# Nanobody replacements against a Shewanella DUF2383 domain-containing protein

The target is a DUF2383 domain-containing protein from Shewanella.

Target sequence: MTSNVAQHQTELSADIKLVNELIELTQTGVDFYTRANTTVDDYSLKRIFIAQIKTYQGMLARFRQLLAQTLQQMGSHIGAHSVPPSQTRPYADVDALLIKQQLADALAVLCELERQRLNHLKQLIKKANHPRLISQLAEDIAWLQIHLDTLHLRSQAL

Starting nanobody, numbered sequentially along its chain: QVQLVESGGGLVQAGGSLRLSCTASGYSIRFFVMAWYRQAPGKERELVAAISRRGGTKYADSVKGRFTISRDNTKNTVSLQMDSLKPEDTAVYYCNAINFDVRELVLRNFWGQGTQVTVSS

Modelled complex:
Amino acid sequence: MTSNVAQHQTELSADIKLVNELIELTQTGVDFYTRANTTVDDYSLKRIFIAQIKTYQGMLARFRQLLAQTLQQMGSHIGAHSVPPSQTRPYADVDALLIKQQLADALAVLCELERQRLNHLKQLIKKANHPRLISQLAEDIAWLQIHLDTLHLRSQAL
Amino acid sequence: QVQLVESGGGLVQAGGSLRLSCTASGYSIRFFVMAWYRQAPGKERELVAAISRRGGTKYADSVKGRFTISRDNTKNTVSLQMDSLKPEDTAVYYCNAINFDVRELVLRNFWGQGTQVTVSS
């Protein structure tokens, strides 16, 4: 009995940490594609970026809902699980290339970055204990692969 | 290994309809996100429609209201009903299946060979 309670609390705590990582990864993506959409003039790219924003926004909403539910199960220790915002700027090189109007180079760098971020997401799913989170992430990975394929096709056309 | 076979393409007059079908073998599509892409001559391949494992759909703006994606997991088939066809819908249409296998930690990404759709004026 006691070991099952301790294991359950450990799994809930690990899942909160994981969901916070997912929220940051997803929010960073929303922020970048929003900036990129206002920077590019290419309507085909604007459509691609908007689709990516919508996917990330849907993911973000689900992760925040799951975080709230998980924290409620732990008895409202919200402050103990607050993580400061990351200062990492993973899209900085892409931002710079887009501002310089070096679109082909920007898309090549972006494709590789999104591949790396998707690989990171695949590794994060290994840490998930909650079956609903695992199932949601598996589908999210499939949709993000669709977006990566679409972006790659557009990049090759430049 | 998954094999995807498209069918139902052909020649149709503008305003007409076609129903594309994609049948998978070697694996159940139950666990896959299924999609249709198209590629017109001289253009890049583009996403047309996608359907989640549980039936949620997404459509390119250019086909919304005219095209309907659906899946039948018991027949291992995904379909694209294309109504109110326009000459600009002329393309090779490709079936795509994507699954992230959480047990093996492997992304599976399969493509069909394509089926030609030609819409004449």

No experiment stands behind these structures or binding outcomes; all are predictions.

## K58Q

What consequence does K58Q, in the binder's CDR2, have for binding?

Result: Essentially none is predicted, and the starting design stays. Glutamine keeps the lysine's packing against target W143 but loses its hydrogen bond to target T55, which suggests that this bond contributes little.

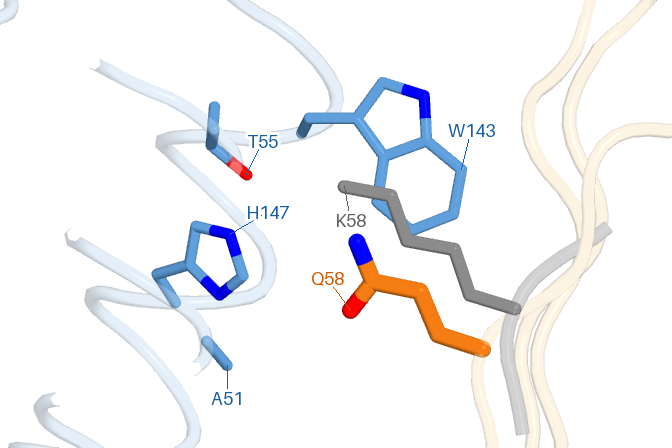
K58Q, with the old side chain gray, the new one orange, and target A51, T55, W143 and H147 blue. The close-ups each come from a single predicted structure, whose polar contacts are dashed; some don't hold up in repeat predictions, and the text doesn't count them.

## T57A

If T57A is made in CDR2, would you expect a stronger or weaker binder?

Result: Stronger, by prediction, and this becomes the best design so far. Neither threonine nor alanine makes a lasting contact with the target, so the contacts do not explain the gain.

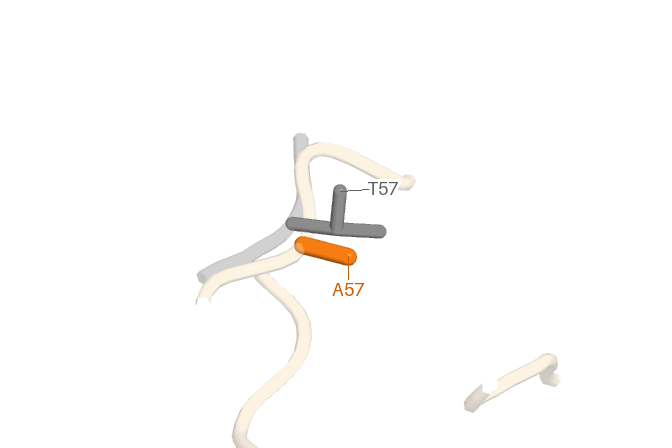
T57A, with no target residue near enough to draw.

## R53F, K58R and L107G

Suppose R53F and K58R enter CDR2, and L107G enters CDR3. What happens to binding?

Result: It is predicted to weaken, and none is kept. F53 still lies against target E139 but loses arginine's salt bridge to it and the hydrogen bonds to target S135. G107 gives up the packing on target K122 and Q145. New links, including binder R58 to target T55 and binder R54 to target E139, apparently fail to compensate. No single replacement can be blamed.

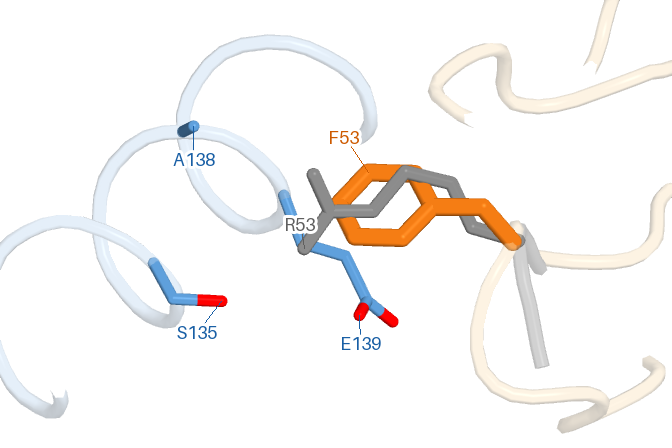
R53F beside target S135, A138 and E139.

## I98Q

Does the design with I98Q in CDR3 gain or lose affinity?

Result: It loses a great deal of predicted affinity, so I98 stays. Isoleucine rests on target A142, Q145 and I146. Glutamine loses A142, and contacts elsewhere go too, including binder Y37 with target L153. A polar amide probably suits this largely nonpolar helical patch poorly.

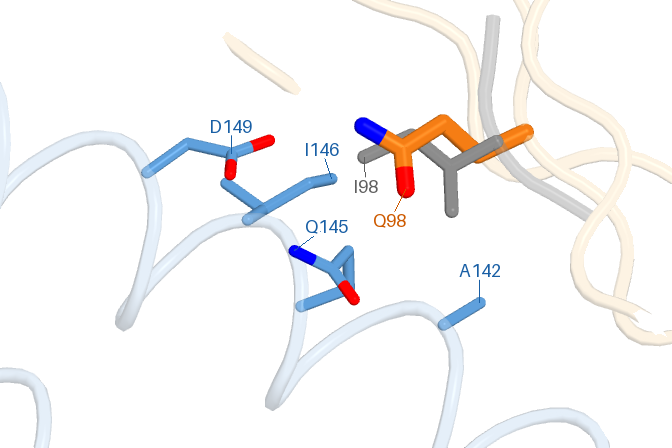
I98Q beside target A142, Q145, I146 and D149.

## V33I

What does V33I, in CDR1, do to binding?

Result: It impairs predicted binding and is set aside. Isoleucine keeps valine's contacts with target A142, W143 and I146 but loses E139. Binder L47 and S52 also lose their packing, and binder R53 loses a hydrogen bond to target S135. In these surroundings, the extra bulk may unsettle neighbouring side chains.

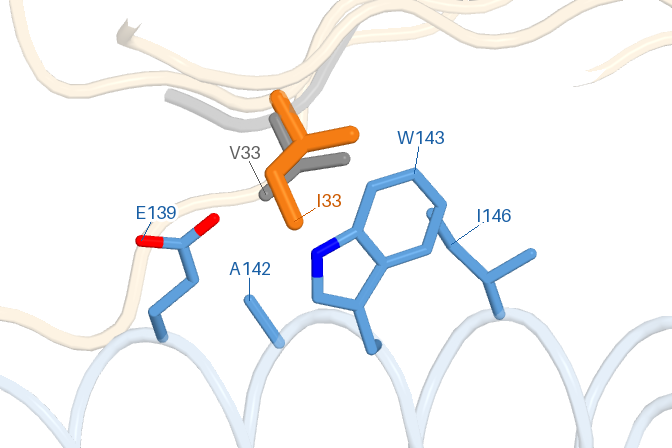
V33I beside target E139, A142, W143 and I146.

## L105N

Does the design with L105N in CDR3 bind worse than the best design so far?

Result: No, it is predicted to be equivalent, and is not adopted. Asparagine lies against target K126 as leucine does, and binder V102 gains contact with target I125. Position 105 seems not to need a hydrophobic side chain.

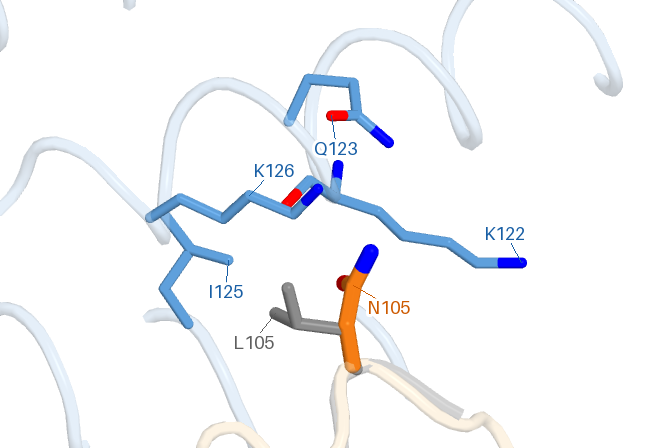
L105N beside target K122, Q123, I125 and K126.

## S52G

What consequence does S52G, in CDR2, have for binding?

Result: Predicted binding is about unchanged, so serine stays. Serine packs against target W143, whereas glycine only grazes W143 and E139. Binder R53 gains a backbone hydrogen bond to target E139, which may offset the loss.

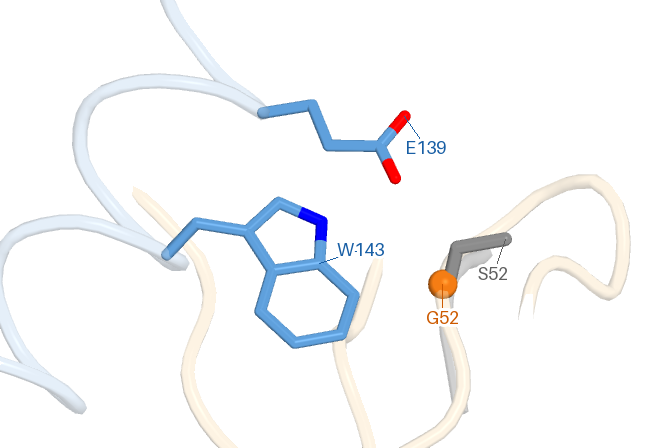
S52G beside target E139 and W143.

## G56N, I98P and L107I

With G56N in CDR2 and I98P and L107I in CDR3, would you expect a stronger or weaker binder?

Result: Far weaker, by prediction, and none is kept. P98 holds target A142 but loses Q145 and I146, while binder V33 parts from target A142 and I146. I107 trades target K122 for I141, and N56, like glycine, only brushes target W143. Proline is a plausible culprit, given its constrained backbone and the I98Q outcome, but this design does not isolate it.

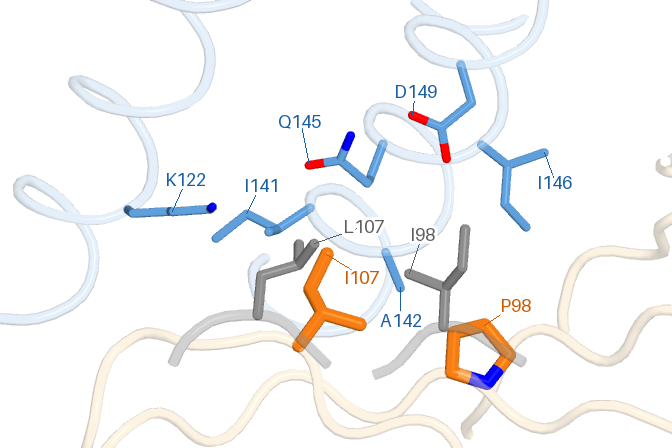
L107I and I98P beside target K122, I141, A142, Q145, I146 and D149.

## L105G

Suppose L105G is introduced into CDR3. What happens to binding?

Result: Little change is predicted, and leucine stays. Removing the side chain ends its contact with target K126 at no evident cost, so that contact appears dispensable.

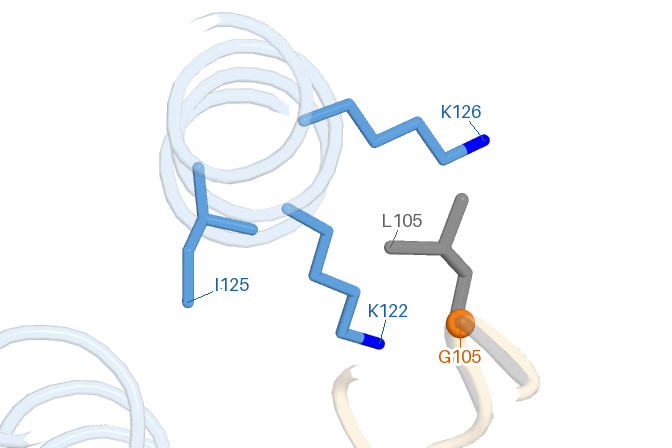
L105G beside target K122, I125 and K126.

## V102M

Does the design with V102M in CDR3 gain or lose affinity?

Result: It loses predicted affinity and is dropped. Valine touches target I134, and methionine reaches I125 and A138 as well, so the contacts do not explain the loss. Holding a long, flexible side chain in place may cost more than the added packing returns.

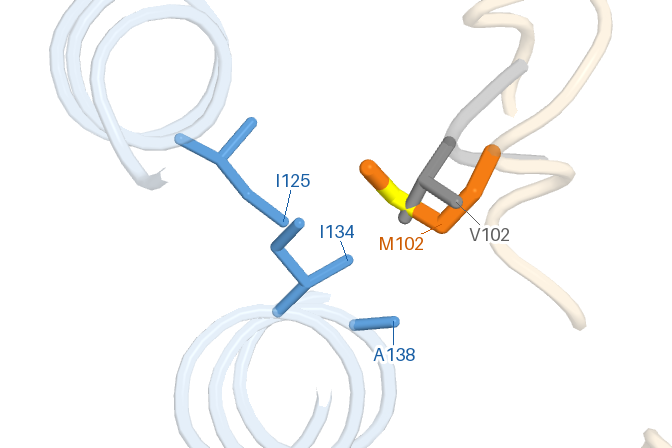
V102M beside target I125, I134 and A138.

## V33I, S52K and L105N

What do V33I, S52K and L105N, one in each CDR, together do to binding?

Result: They enhance predicted binding and join T57A in the best design so far. K52 spans target E139 and W143, where serine meets only W143. I33 keeps target E139, A142 and W143 but releases I146, and N105 stays against target K126. Binder R53 gains a backbone hydrogen bond to target E139 and binder K58 a hydrogen bond to target H147, although binder E44 loses its salt bridge to target R154.

Lysine's long chain and positive charge plausibly suit a spot between an aromatic ring and an acid, but S52K is never tested alone. Since V33I by itself is unfavorable and L105N neutral, the replacements may depend on one another.

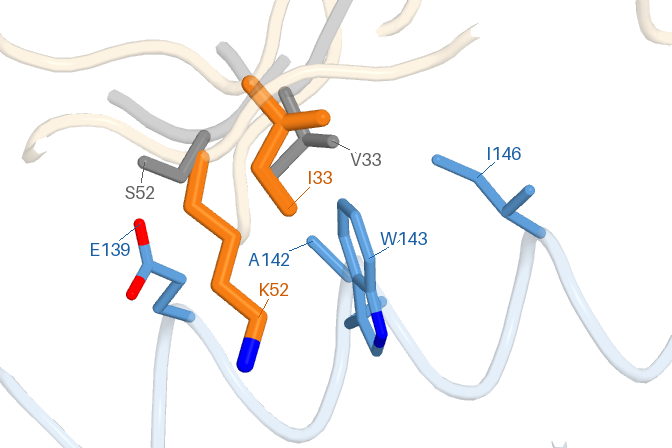
V33I and S52K beside target E139, A142, W143 and I146.

## R54S, K58Q and L107I

Does the design with R54S and K58Q in CDR2 and L107I in CDR3 bind worse than the best design so far?

Result: No, it is predicted to be equivalent, and is not adopted. Neither residue at binder position 54 holds a steady contact. Q58 keeps target W143 but loses H147, and I107 keeps target Q145 while exchanging A142 for I141. The retained packing may be enough.

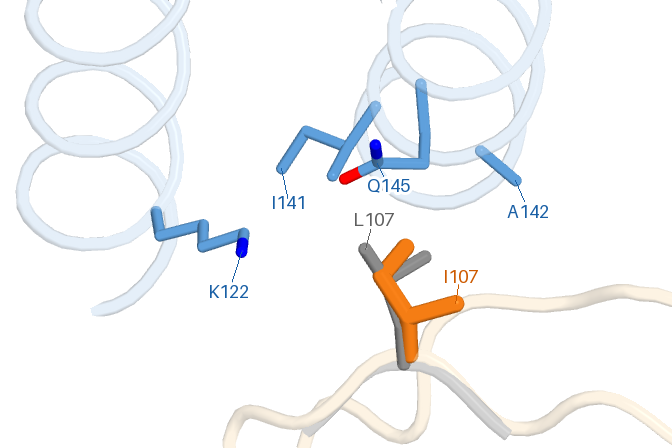
L107I beside target K122, I141, A142 and Q145.

## A50Y, R53K and G56F

What consequence do A50Y, R53K and G56F, all in CDR2, have for binding?

Result: Predicted binding becomes far weaker, and none is kept. The binder shifts on the target. Y50 touches target W143 as alanine does, but K53 loses all of arginine's links to target S135 and E139, and F56 finds no steady partner. Large rings replacing small residues near target W143 may crowd the interface, though their separate effects are unknown.

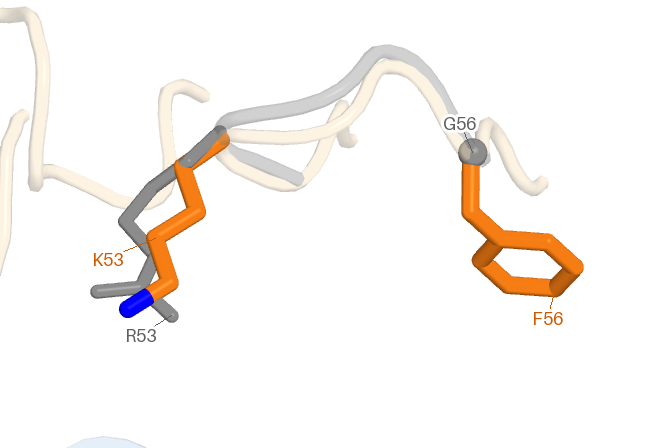
R53K and G56F, with the old binder laid onto the new pose and no target residue near enough to draw.

## R53K, N99T and V102F

With R53K in CDR2 and N99T and V102F in CDR3, would you expect a stronger or weaker binder?

Result: Neither; predicted binding is comparable, and the best design so far stands. K53 keeps the packing and backbone hydrogen bond with target E139 but loses the salt bridge and the bonds to target S135. T99, like asparagine, skims target A142, and F102, like valine, rests on target I125 and I134. Lysine's tolerance here suggests that the aromatic replacements contribute to the previous design's loss.

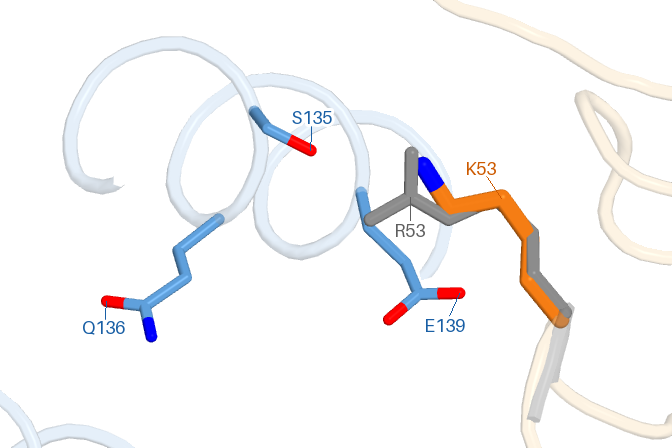
R53K beside target S135, Q136 and E139.

## K52S, K58Q and L107I

Suppose K52S and K58Q enter CDR2, and L107I enters CDR3. What happens to binding?

Result: Little change is predicted, and none is carried forward. S52 loses target E139 and Q58 loses target H147, though both keep W143. I107 holds target Q145 but not A142, and binder I33 picks up target I146. Serine returns at no evident cost, a caution against crediting K52 alone for the earlier gain.

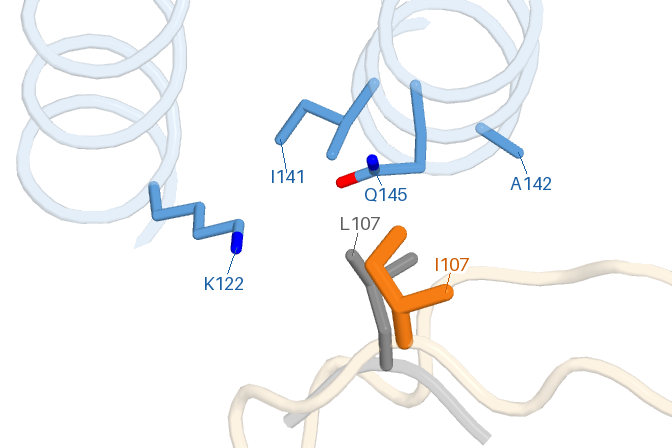
L107I with target K122, I141, A142 and Q145.

## F100Y

Does the design with F100Y in CDR3 gain or lose affinity?

Result: Neither; predicted affinity is about unchanged, and phenylalanine stays. Both rings nestle against target K122, I125, A138 and I141, so the added hydroxyl appears to matter little.

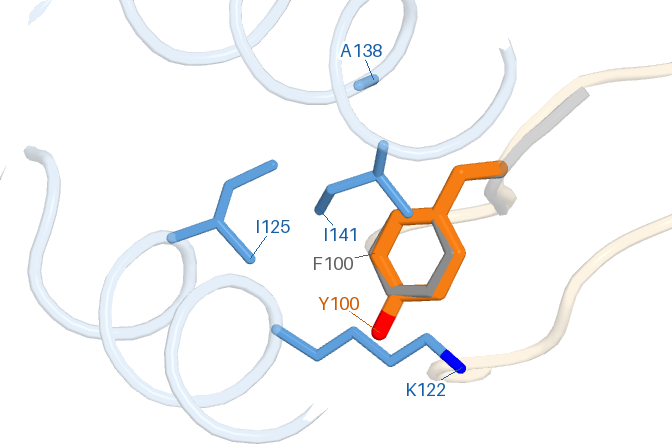
F100Y beside target K122, I125, A138 and I141.

## T57A, V33I, S52K and L105N together

The best design overall carries these four replacements. It is predicted to bind far better than the start, with a confidently modelled interface.

Final sequence: QVQLVESGGGLVQAGGSLRLSCTASGYSIRFFIMAWYRQAPGKERELVAAIKRRGGAKYADSVKGRFTISRDNTKNTVSLQMDSLKPEDTAVYYCNAINFDVRENVLRNFWGQGTQVTVSS

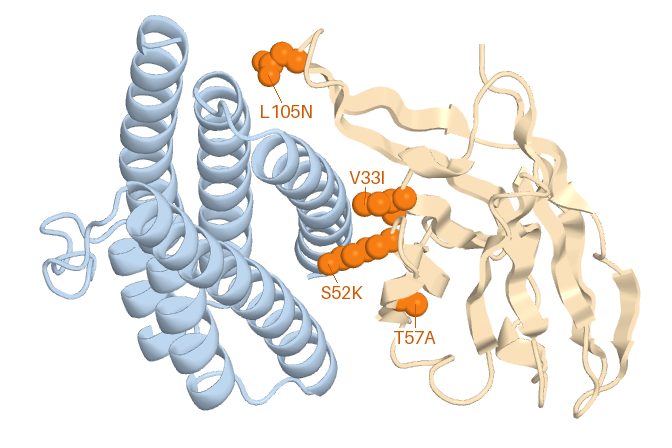
The whole final complex, target pale blue and binder pale orange, with side chains that differ from the start as orange spheres.

## What this target wants from a binder

The predictions favor nonpolar packing along the target's helices. The clearest case is binder I98 on target A142, Q145 and I146, where designs with glutamine or proline fare far worse. Nearby, the binder does well with an aromatic ring at 100, valine or perhaps phenylalanine rather than methionine at 102, and leucine or isoleucine at 107. Position 105 tolerates a polar side chain or none.

Around target E139 and W143, the predictions favor binder I33 and K52 when introduced together with N105, but not V33I alone. Binder R53 supplies polar links to target S135 and E139, although lysine can be tolerated. Position 58 accepts lysine or glutamine against target W143, and alanine is favored at 57 without any steady contact. Keep binder positions 50 and 56 small rather than making both aromatic, and avoid the combination of R53F, K58R and L107G.